Q: The target is a transposase InsH N-terminal domain-containing protein from Eubacteriales: MYSIDNQLKIEDFIFPYGELNQNNRWVKLTKIIPWNKFEARYAQKFINNGRPLKPFRIVLGSLIIKQKLNYSDRDTVEAIAENPYLQYFIGLKEFQH

The starting antibody Fv, numbered sequentially along each chain, is: VH: EVQLVESGGGLVQPGGSLRLSCAASGFILSKATMSWVRQAPGKGLEWVSLIRPLRGRKYYADSVKGRFTISRDNSKNTLYLQMNSLRAEDTAVYYCARGEMIDGNNGLDVWGQGTLVTVSS VL: DIQMTQSPSSLSASVGDRVTITCQASQDRWLPTNWYQQKPGKAPKLLIYDASNLQTGVPSRFSGSGSGTDFTFTISSLQPEDIATYYCQQESFTSYTFGQGTKVEIK

All structures and binding effects here are computed estimates, untested by experiment.

With VL N53Y, in CDR-L2, does the binder become less sticky toward the target?

A: No, it is predicted to be about equally sticky. The asparagine only grazes target N23, while the tyrosine packs against it and hydrogen-bonds to target K28. VL L31 also gains a backbone hydrogen bond to target R25. These extra contacts bring no clear advantage, so the starting design stays.

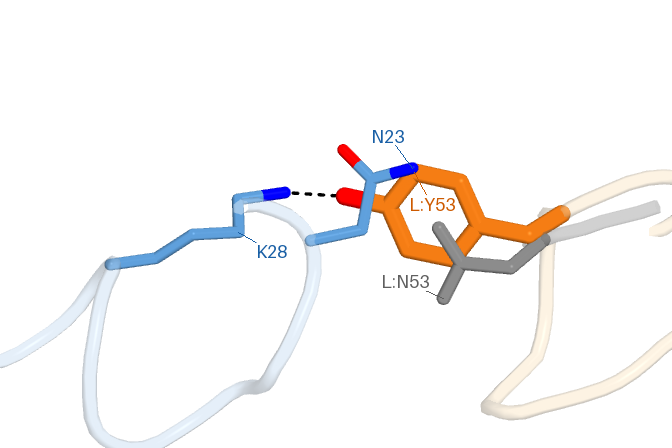
VL N53Y beside target N23 and K28, with the old side chain gray, the new one orange and target residues blue. Dashes in these pictures mark polar contacts in a single prediction; a bond that most other predictions lack is treated as absent in the text.

Q: Were the binder to carry VL D50G, also in CDR-L2, how would it fare?

A: Likely worse than the starting design. The aspartate forms a salt bridge with target R25, and glycine has no side chain to pair with that positive charge. Losing the bridge is a plausible cause, but the variant's modeled placement is too uncertain to describe its contacts. The aspartate stays.

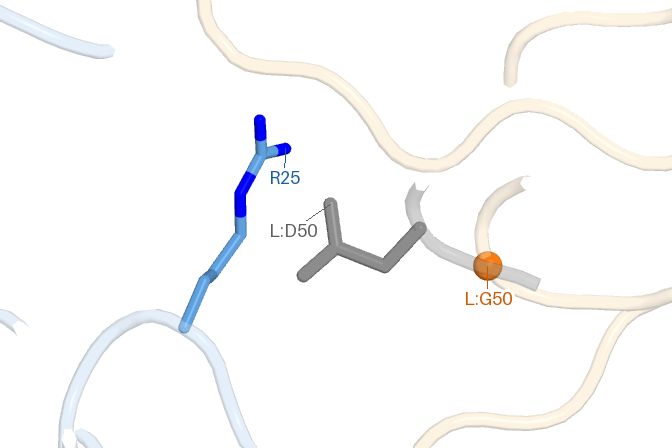
VL D50G and target R25.

Q: What is the effect of VL W30E, in CDR-L1, on binding?

A: Negative, by prediction. The tryptophan lies against target R25, W26, L29 and K68, and its backbone hydrogen-bonds to R25. Glutamate merely brushes target K68 and N70. The VL D50 salt bridge also goes, as do the contacts of VL R29 with target N70 and VH Y59 with target D75.

An acid might seem suited to nearby arginine and lysine, but their long carbon stems, together with tryptophan and leucine, make a surface that probably prefers a nonpolar ring. The swap is dropped.

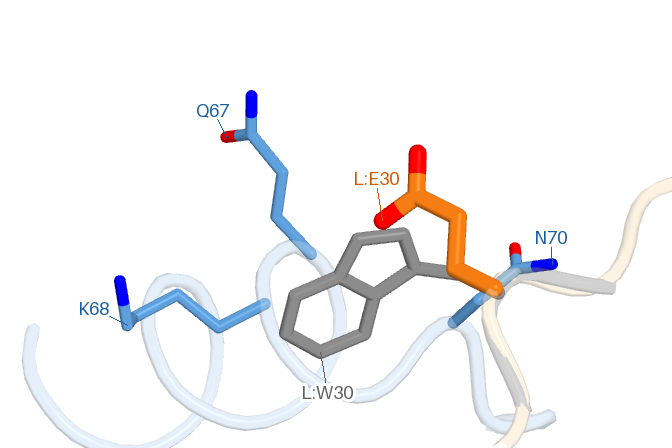
VL W30E near target Q67, K68 and N70, with the old binder laid onto the new pose.

Q: Is the neighboring swap, VL R29W, tolerated without loss of affinity?

A: Yes, with predicted affinity about unchanged. Arginine and tryptophan both pack on target N70, a loop residue. That contact apparently needs no positive charge and gains little from a large ring. The arginine is kept.

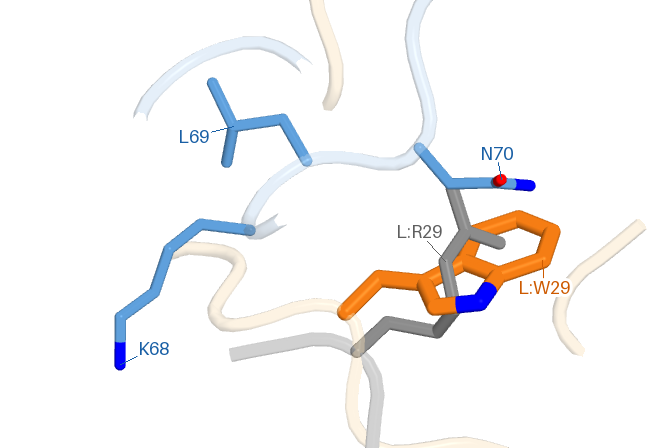
VL R29W alongside target K68, L69 and N70.

Q: Does VL Y49A, in the framework, disrupt association with the target?

A: No, the modeled association is essentially unaffected. The tyrosine hydrogen-bonds to target N21, whereas alanine makes no lasting contact. Elsewhere, VL L31 gains a backbone hydrogen bond to target R25, and VH L54 leaves target E82. The tyrosine's bond seems dispensable, perhaps because water can replace it, but removing it offers no benefit and the starting design stands.

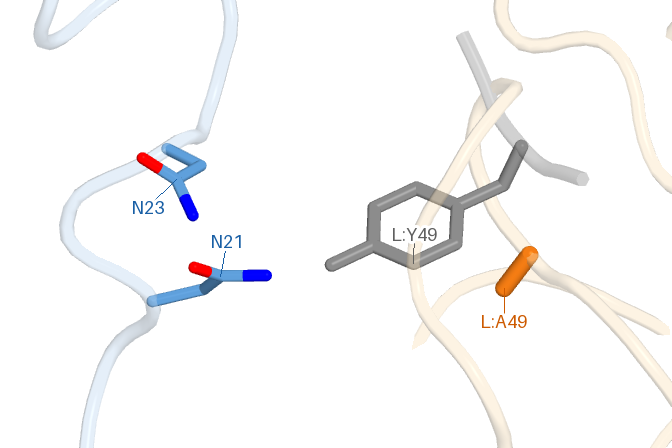
VL Y49A with target N21 and N23.

Q: With VH D103I, in CDR-H3, does the binder become less sticky?

A: No, it is expected to stick about as well. The aspartate packs on target F15 and makes a backbone hydrogen bond to target Y85. Isoleucine keeps F15 and adds target Y17, but the hydrogen bond is lost, as is the VH L54 contact with target E82. A nonpolar side chain suits those aromatic rings, so gains and losses may cancel. The swap is not kept.

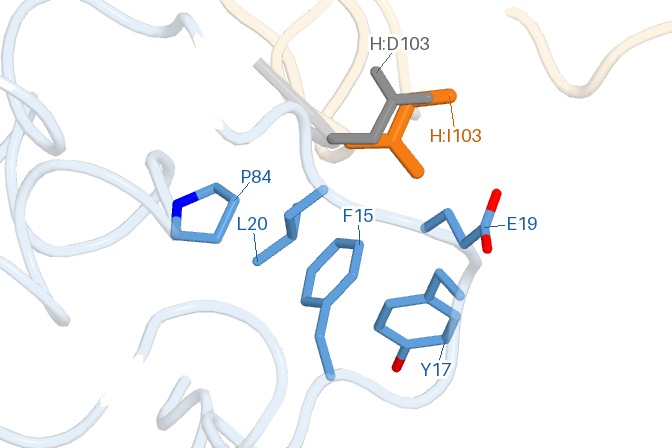
VH D103I among target F15, Y17, E19, L20 and P84.

Q: How would the binder fare with VL W30F, in CDR-L1?

A: Likely better than the starting design. Phenylalanine keeps the packing on target R25, W26, L29 and K68, and the backbone hydrogen bond to R25. VL N53 gains a hydrogen bond to target N21, while VH L54 loses touch with target E82.

The smaller ring may fit the patch more comfortably, though the contacts, unchanged at this position, do not show why. Taken with the glutamate variant, this suggests that an aromatic face matters more than sheer bulk. VL W30F becomes the best design so far, and later swaps build on it.

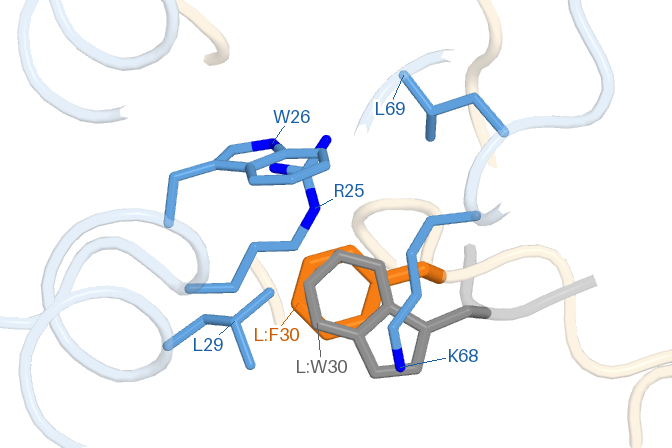
VL W30F against target R25, W26, L29, K68 and L69.

Q: What does VH I102V/VL S95P, in CDR-H3 and CDR-L3, do to binding?

A: The predicted effect is negative. VH I102 packs on target Y17 at this stage, and the shorter valine packs on target F15 instead. Neither serine nor proline at VL 95 holds a steady contact. VH R55 gains a hydrogen bond to the backbone of target H97, but VH P53, R57 and Y59 lose contacts with target E82, R74 and D75, respectively.

Valine's shorter reach or proline's constraint on its loop could be responsible, and the variant cannot separate them. Neither is kept.

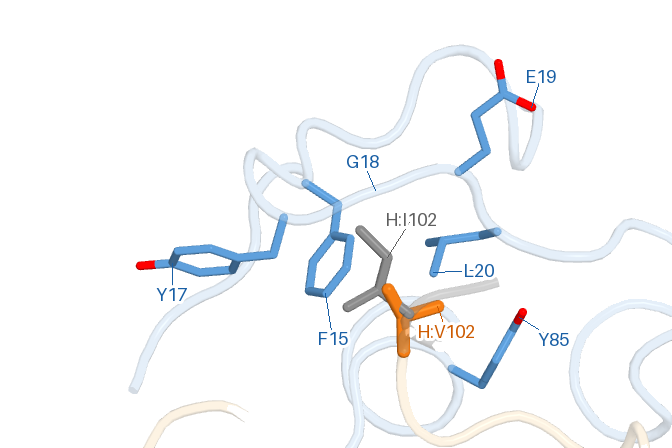
VH I102V near target F15, Y17, G18, E19, L20 and Y85, with the old binder laid onto the new pose.

Q: Is VL D50N, in CDR-L2, tolerated without loss of affinity?

A: No, predicted affinity falls. Asparagine is nearly the same shape as aspartate but uncharged, and the salt bridge to target R25 gives way to no stable contact. VL N53 loses its bond to target N21, and VH R55 replaces VH R57 in a salt bridge with target E78. With size held nearly constant, the negative charge looks like the important property. The aspartate stays.

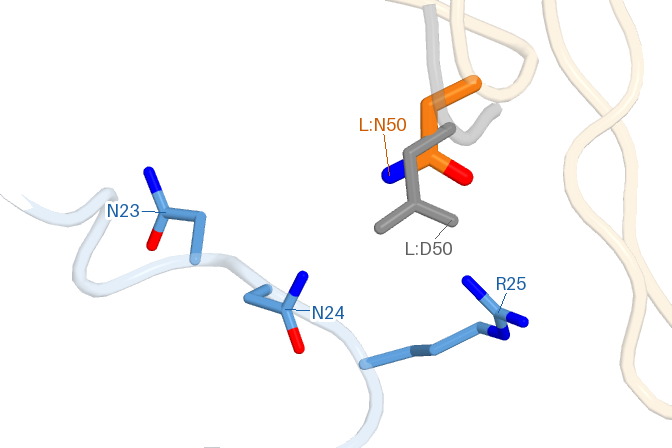
VL D50N beside target N23, N24 and R25.

Q: Does VL P32S/F93L, in CDR-L1 and CDR-L3, disrupt association?

A: No, it is predicted to promote association. The proline packs on target R25, which serine only skims. At VL 93, leucine retains phenylalanine's packing on target Y71, D75, E78 and A79 and its backbone hydrogen bond to Y71, but no longer reaches target E82. VH Y59 loses its hydrogen bond to target D75.

The contacts shrink, so they do not explain the gain. Leucine may sit more easily against the target's helix, or serine may relax CDR-L1, but neither can be credited alone. Both join VL W30F in the best design so far.

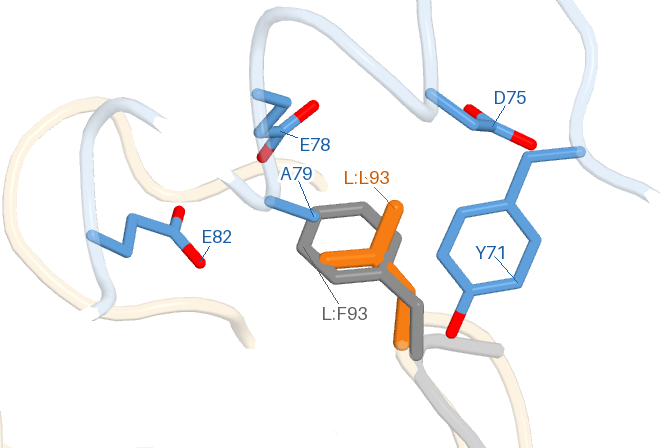
VL F93L against target Y71, D75, E78, A79 and E82.

Q: With VH N106L/VL S92N, in CDR-H3 and CDR-L3, does the binder become less sticky?

A: Yes, it is predicted to be less sticky. VH N106 lightly touches target N24 and R25, and leucine just grazes R25. At VL 92, serine's faint contact with target Y71 becomes a hydrogen bond from asparagine. VL R29 also gains a hydrogen bond to the backbone of target L69.

The new bonds leave the decline unexplained. A leucine with little to pack against in polar surroundings could be costly, but either swap may be the cause. Both are dropped.

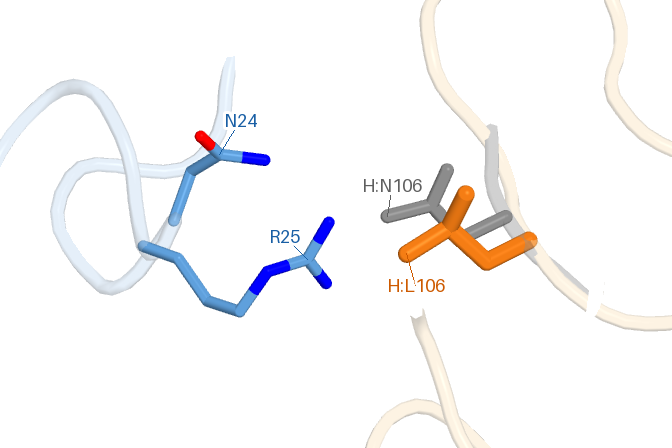
VH N106L near target N24 and R25.

Q: Were the binder to carry VH D103Q, in CDR-H3, how would it fare?

A: Likely on par with the best design so far. The aspartate here packs on target F15 and Y17, while glutamine makes only glancing contact with target Y85. Acidic, nonpolar and neutral polar residues have now performed similarly at this position, which suggests that its side chain contributes little. The aspartate remains.

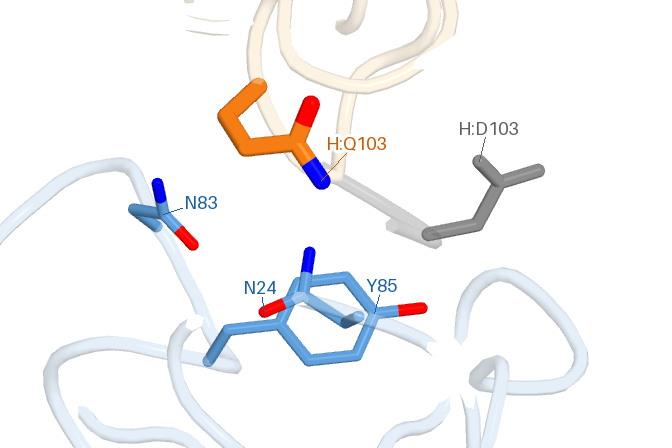
VH D103Q near target N24, N83 and Y85, with the old binder laid onto the new pose.

Q: What is the effect of VL T94K, in CDR-L3, on binding?

A: Positive, in the predictions. Threonine scarcely reaches target D75, whereas the longer, positively charged lysine forms a salt bridge with it. VH K31 also comes to pack on target Y17, and VH Y59 hydrogen-bonds to target E78. This target helix presents the acids D75, E78 and E82, so a well-placed positive charge plausibly explains the gain. The lysine is carried into the best design so far.

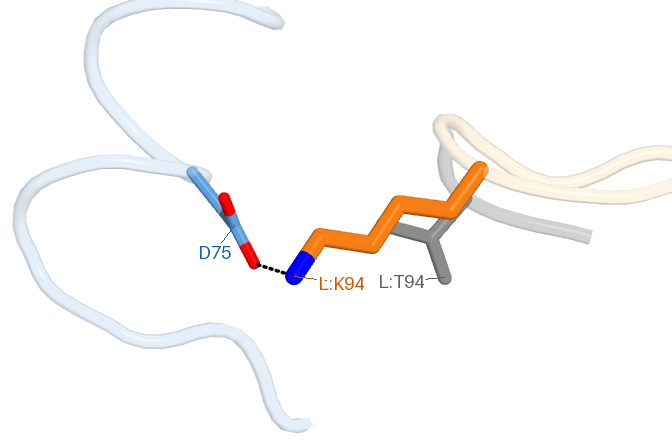
VL T94K and target D75.

Q: Is VL D50Y, in CDR-L2, tolerated without loss of affinity?

A: No, the predicted loss is large. The aspartate now packs on target R25, hydrogen-bonds to its backbone and forms the salt bridge. Tyrosine instead packs on and hydrogen-bonds to target N24. VL N53 loses its bond to target N21, and both VH Y59 and VL L93 lose their contacts with target E78.

Glycine, asparagine and tyrosine all remove the charge, and all fare worse. Tyrosine's bulk may additionally shift the wider interface. The swap is discarded.

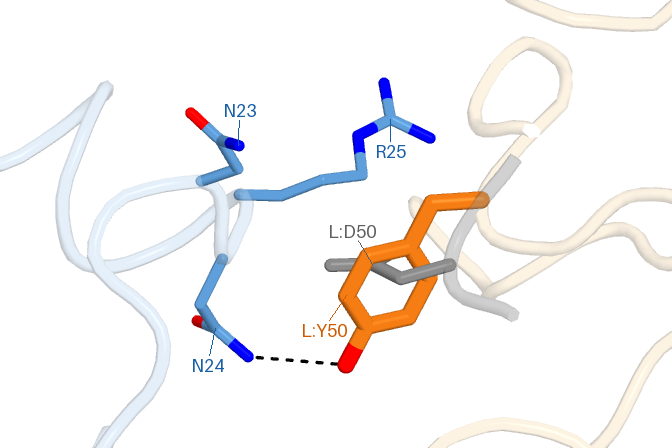
VL D50Y beside target N23, N24 and R25.

Q: Does VH I102V/N105P, both in CDR-H3, disrupt association?

A: Yes, the modeled association is severely disrupted. The isoleucine packs on target F15, Y17, E82 and F95, while valine only brushes target F15, Y17, E82 and P84. The asparagine hydrogen-bonds to target N83, but proline makes no lasting contact and could also distort the loop.

Both variants containing VH I102V fare worse, which casts suspicion on the valine, but each also introduces a proline, so its share is unknown. Neither swap is kept.

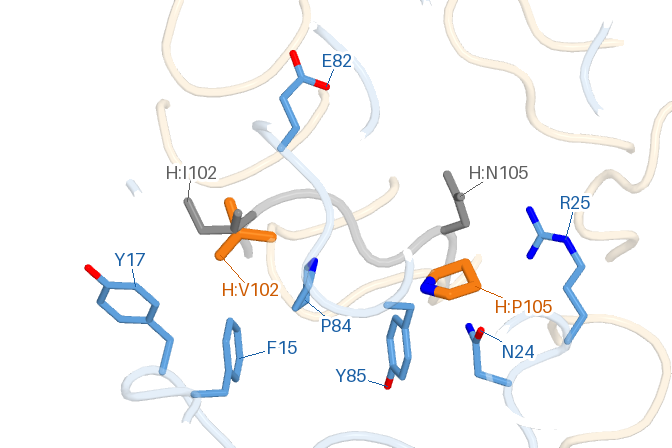
VH I102V/N105P with target F15, Y17, N24, R25, E82, P84 and Y85.

Q: With VH P53R, in CDR-H2, does the binder become less sticky?

A: No, predicted stickiness is about the same. Both residues pack on target E82, and arginine adds a hydrogen bond to its backbone, though no salt bridge. VH L54 gains packing on target A81 and E82, and VL S52 bonds to target N23. In exchange, VH K31 loses target Y17 and VL Y49 loses target N21. Simply placing a positive charge near an acid seems insufficient, and the proline stays.

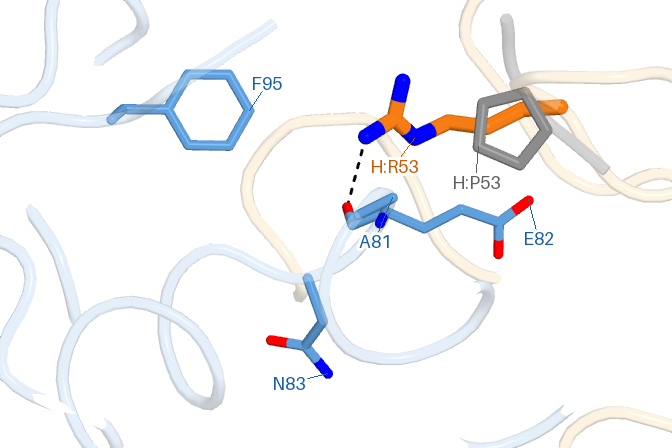
VH P53R near target A81, E82, N83 and F95.

Q: Which design comes out best overall?

A: The one carrying VL W30F/P32S/F93L/T94K, with VH unchanged. It is predicted to bind far better than the start, and its modeled interface is confident. Its sequence is: VH: EVQLVESGGGLVQPGGSLRLSCAASGFILSKATMSWVRQAPGKGLEWVSLIRPLRGRKYYADSVKGRFTISRDNSKNTLYLQMNSLRAEDTAVYYCARGEMIDGNNGLDVWGQGTLVTVSS VL: DIQMTQSPSSLSASVGDRVTITCQASQDRFLSTNWYQQKPGKAPKLLIYDASNLQTGVPSRFSGSGSGTDFTFTISSLQPEDIATYYCQQESLKSYTFGQGTKVEIK

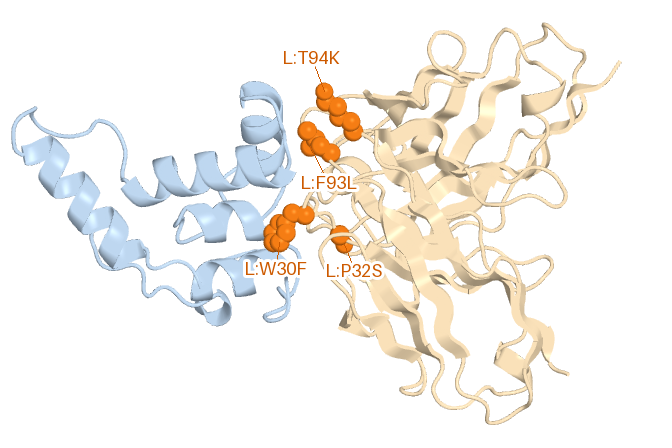
The final complex, with the target pale blue, the binder pale orange and side chains that differ from the start as orange spheres.

Q: What does this target want from a binder?

A: The predictions favor an aromatic ring at VL 30, phenylalanine over tryptophan, against target R25, W26, L29 and K68, with aspartate at VL 50 to pair with R25. Along the target's acidic helix, they favor lysine at VL 94 to reach D75 and a nonpolar side chain at VL 93, where leucine does well in combination with serine at VL 32.

In the final model, VH R52 and R57 form salt bridges with target E82 and E78, though neither is varied here. VH I102 covers target F15, Y17 and F95, and VH N105 bonds to target N83, so both look worth retaining. VL 29, 49 and 53 and VH 53 and 103 accept the swaps tried without clear gain.

The predictions argue against removing the charge at VL 50, putting an acid at VL 30, or pairing valine at VH 102 with proline at VH 105 or VL 95. They also disfavor VH N106L/VL S92N, whose added hydrogen bonds come with weaker predicted binding.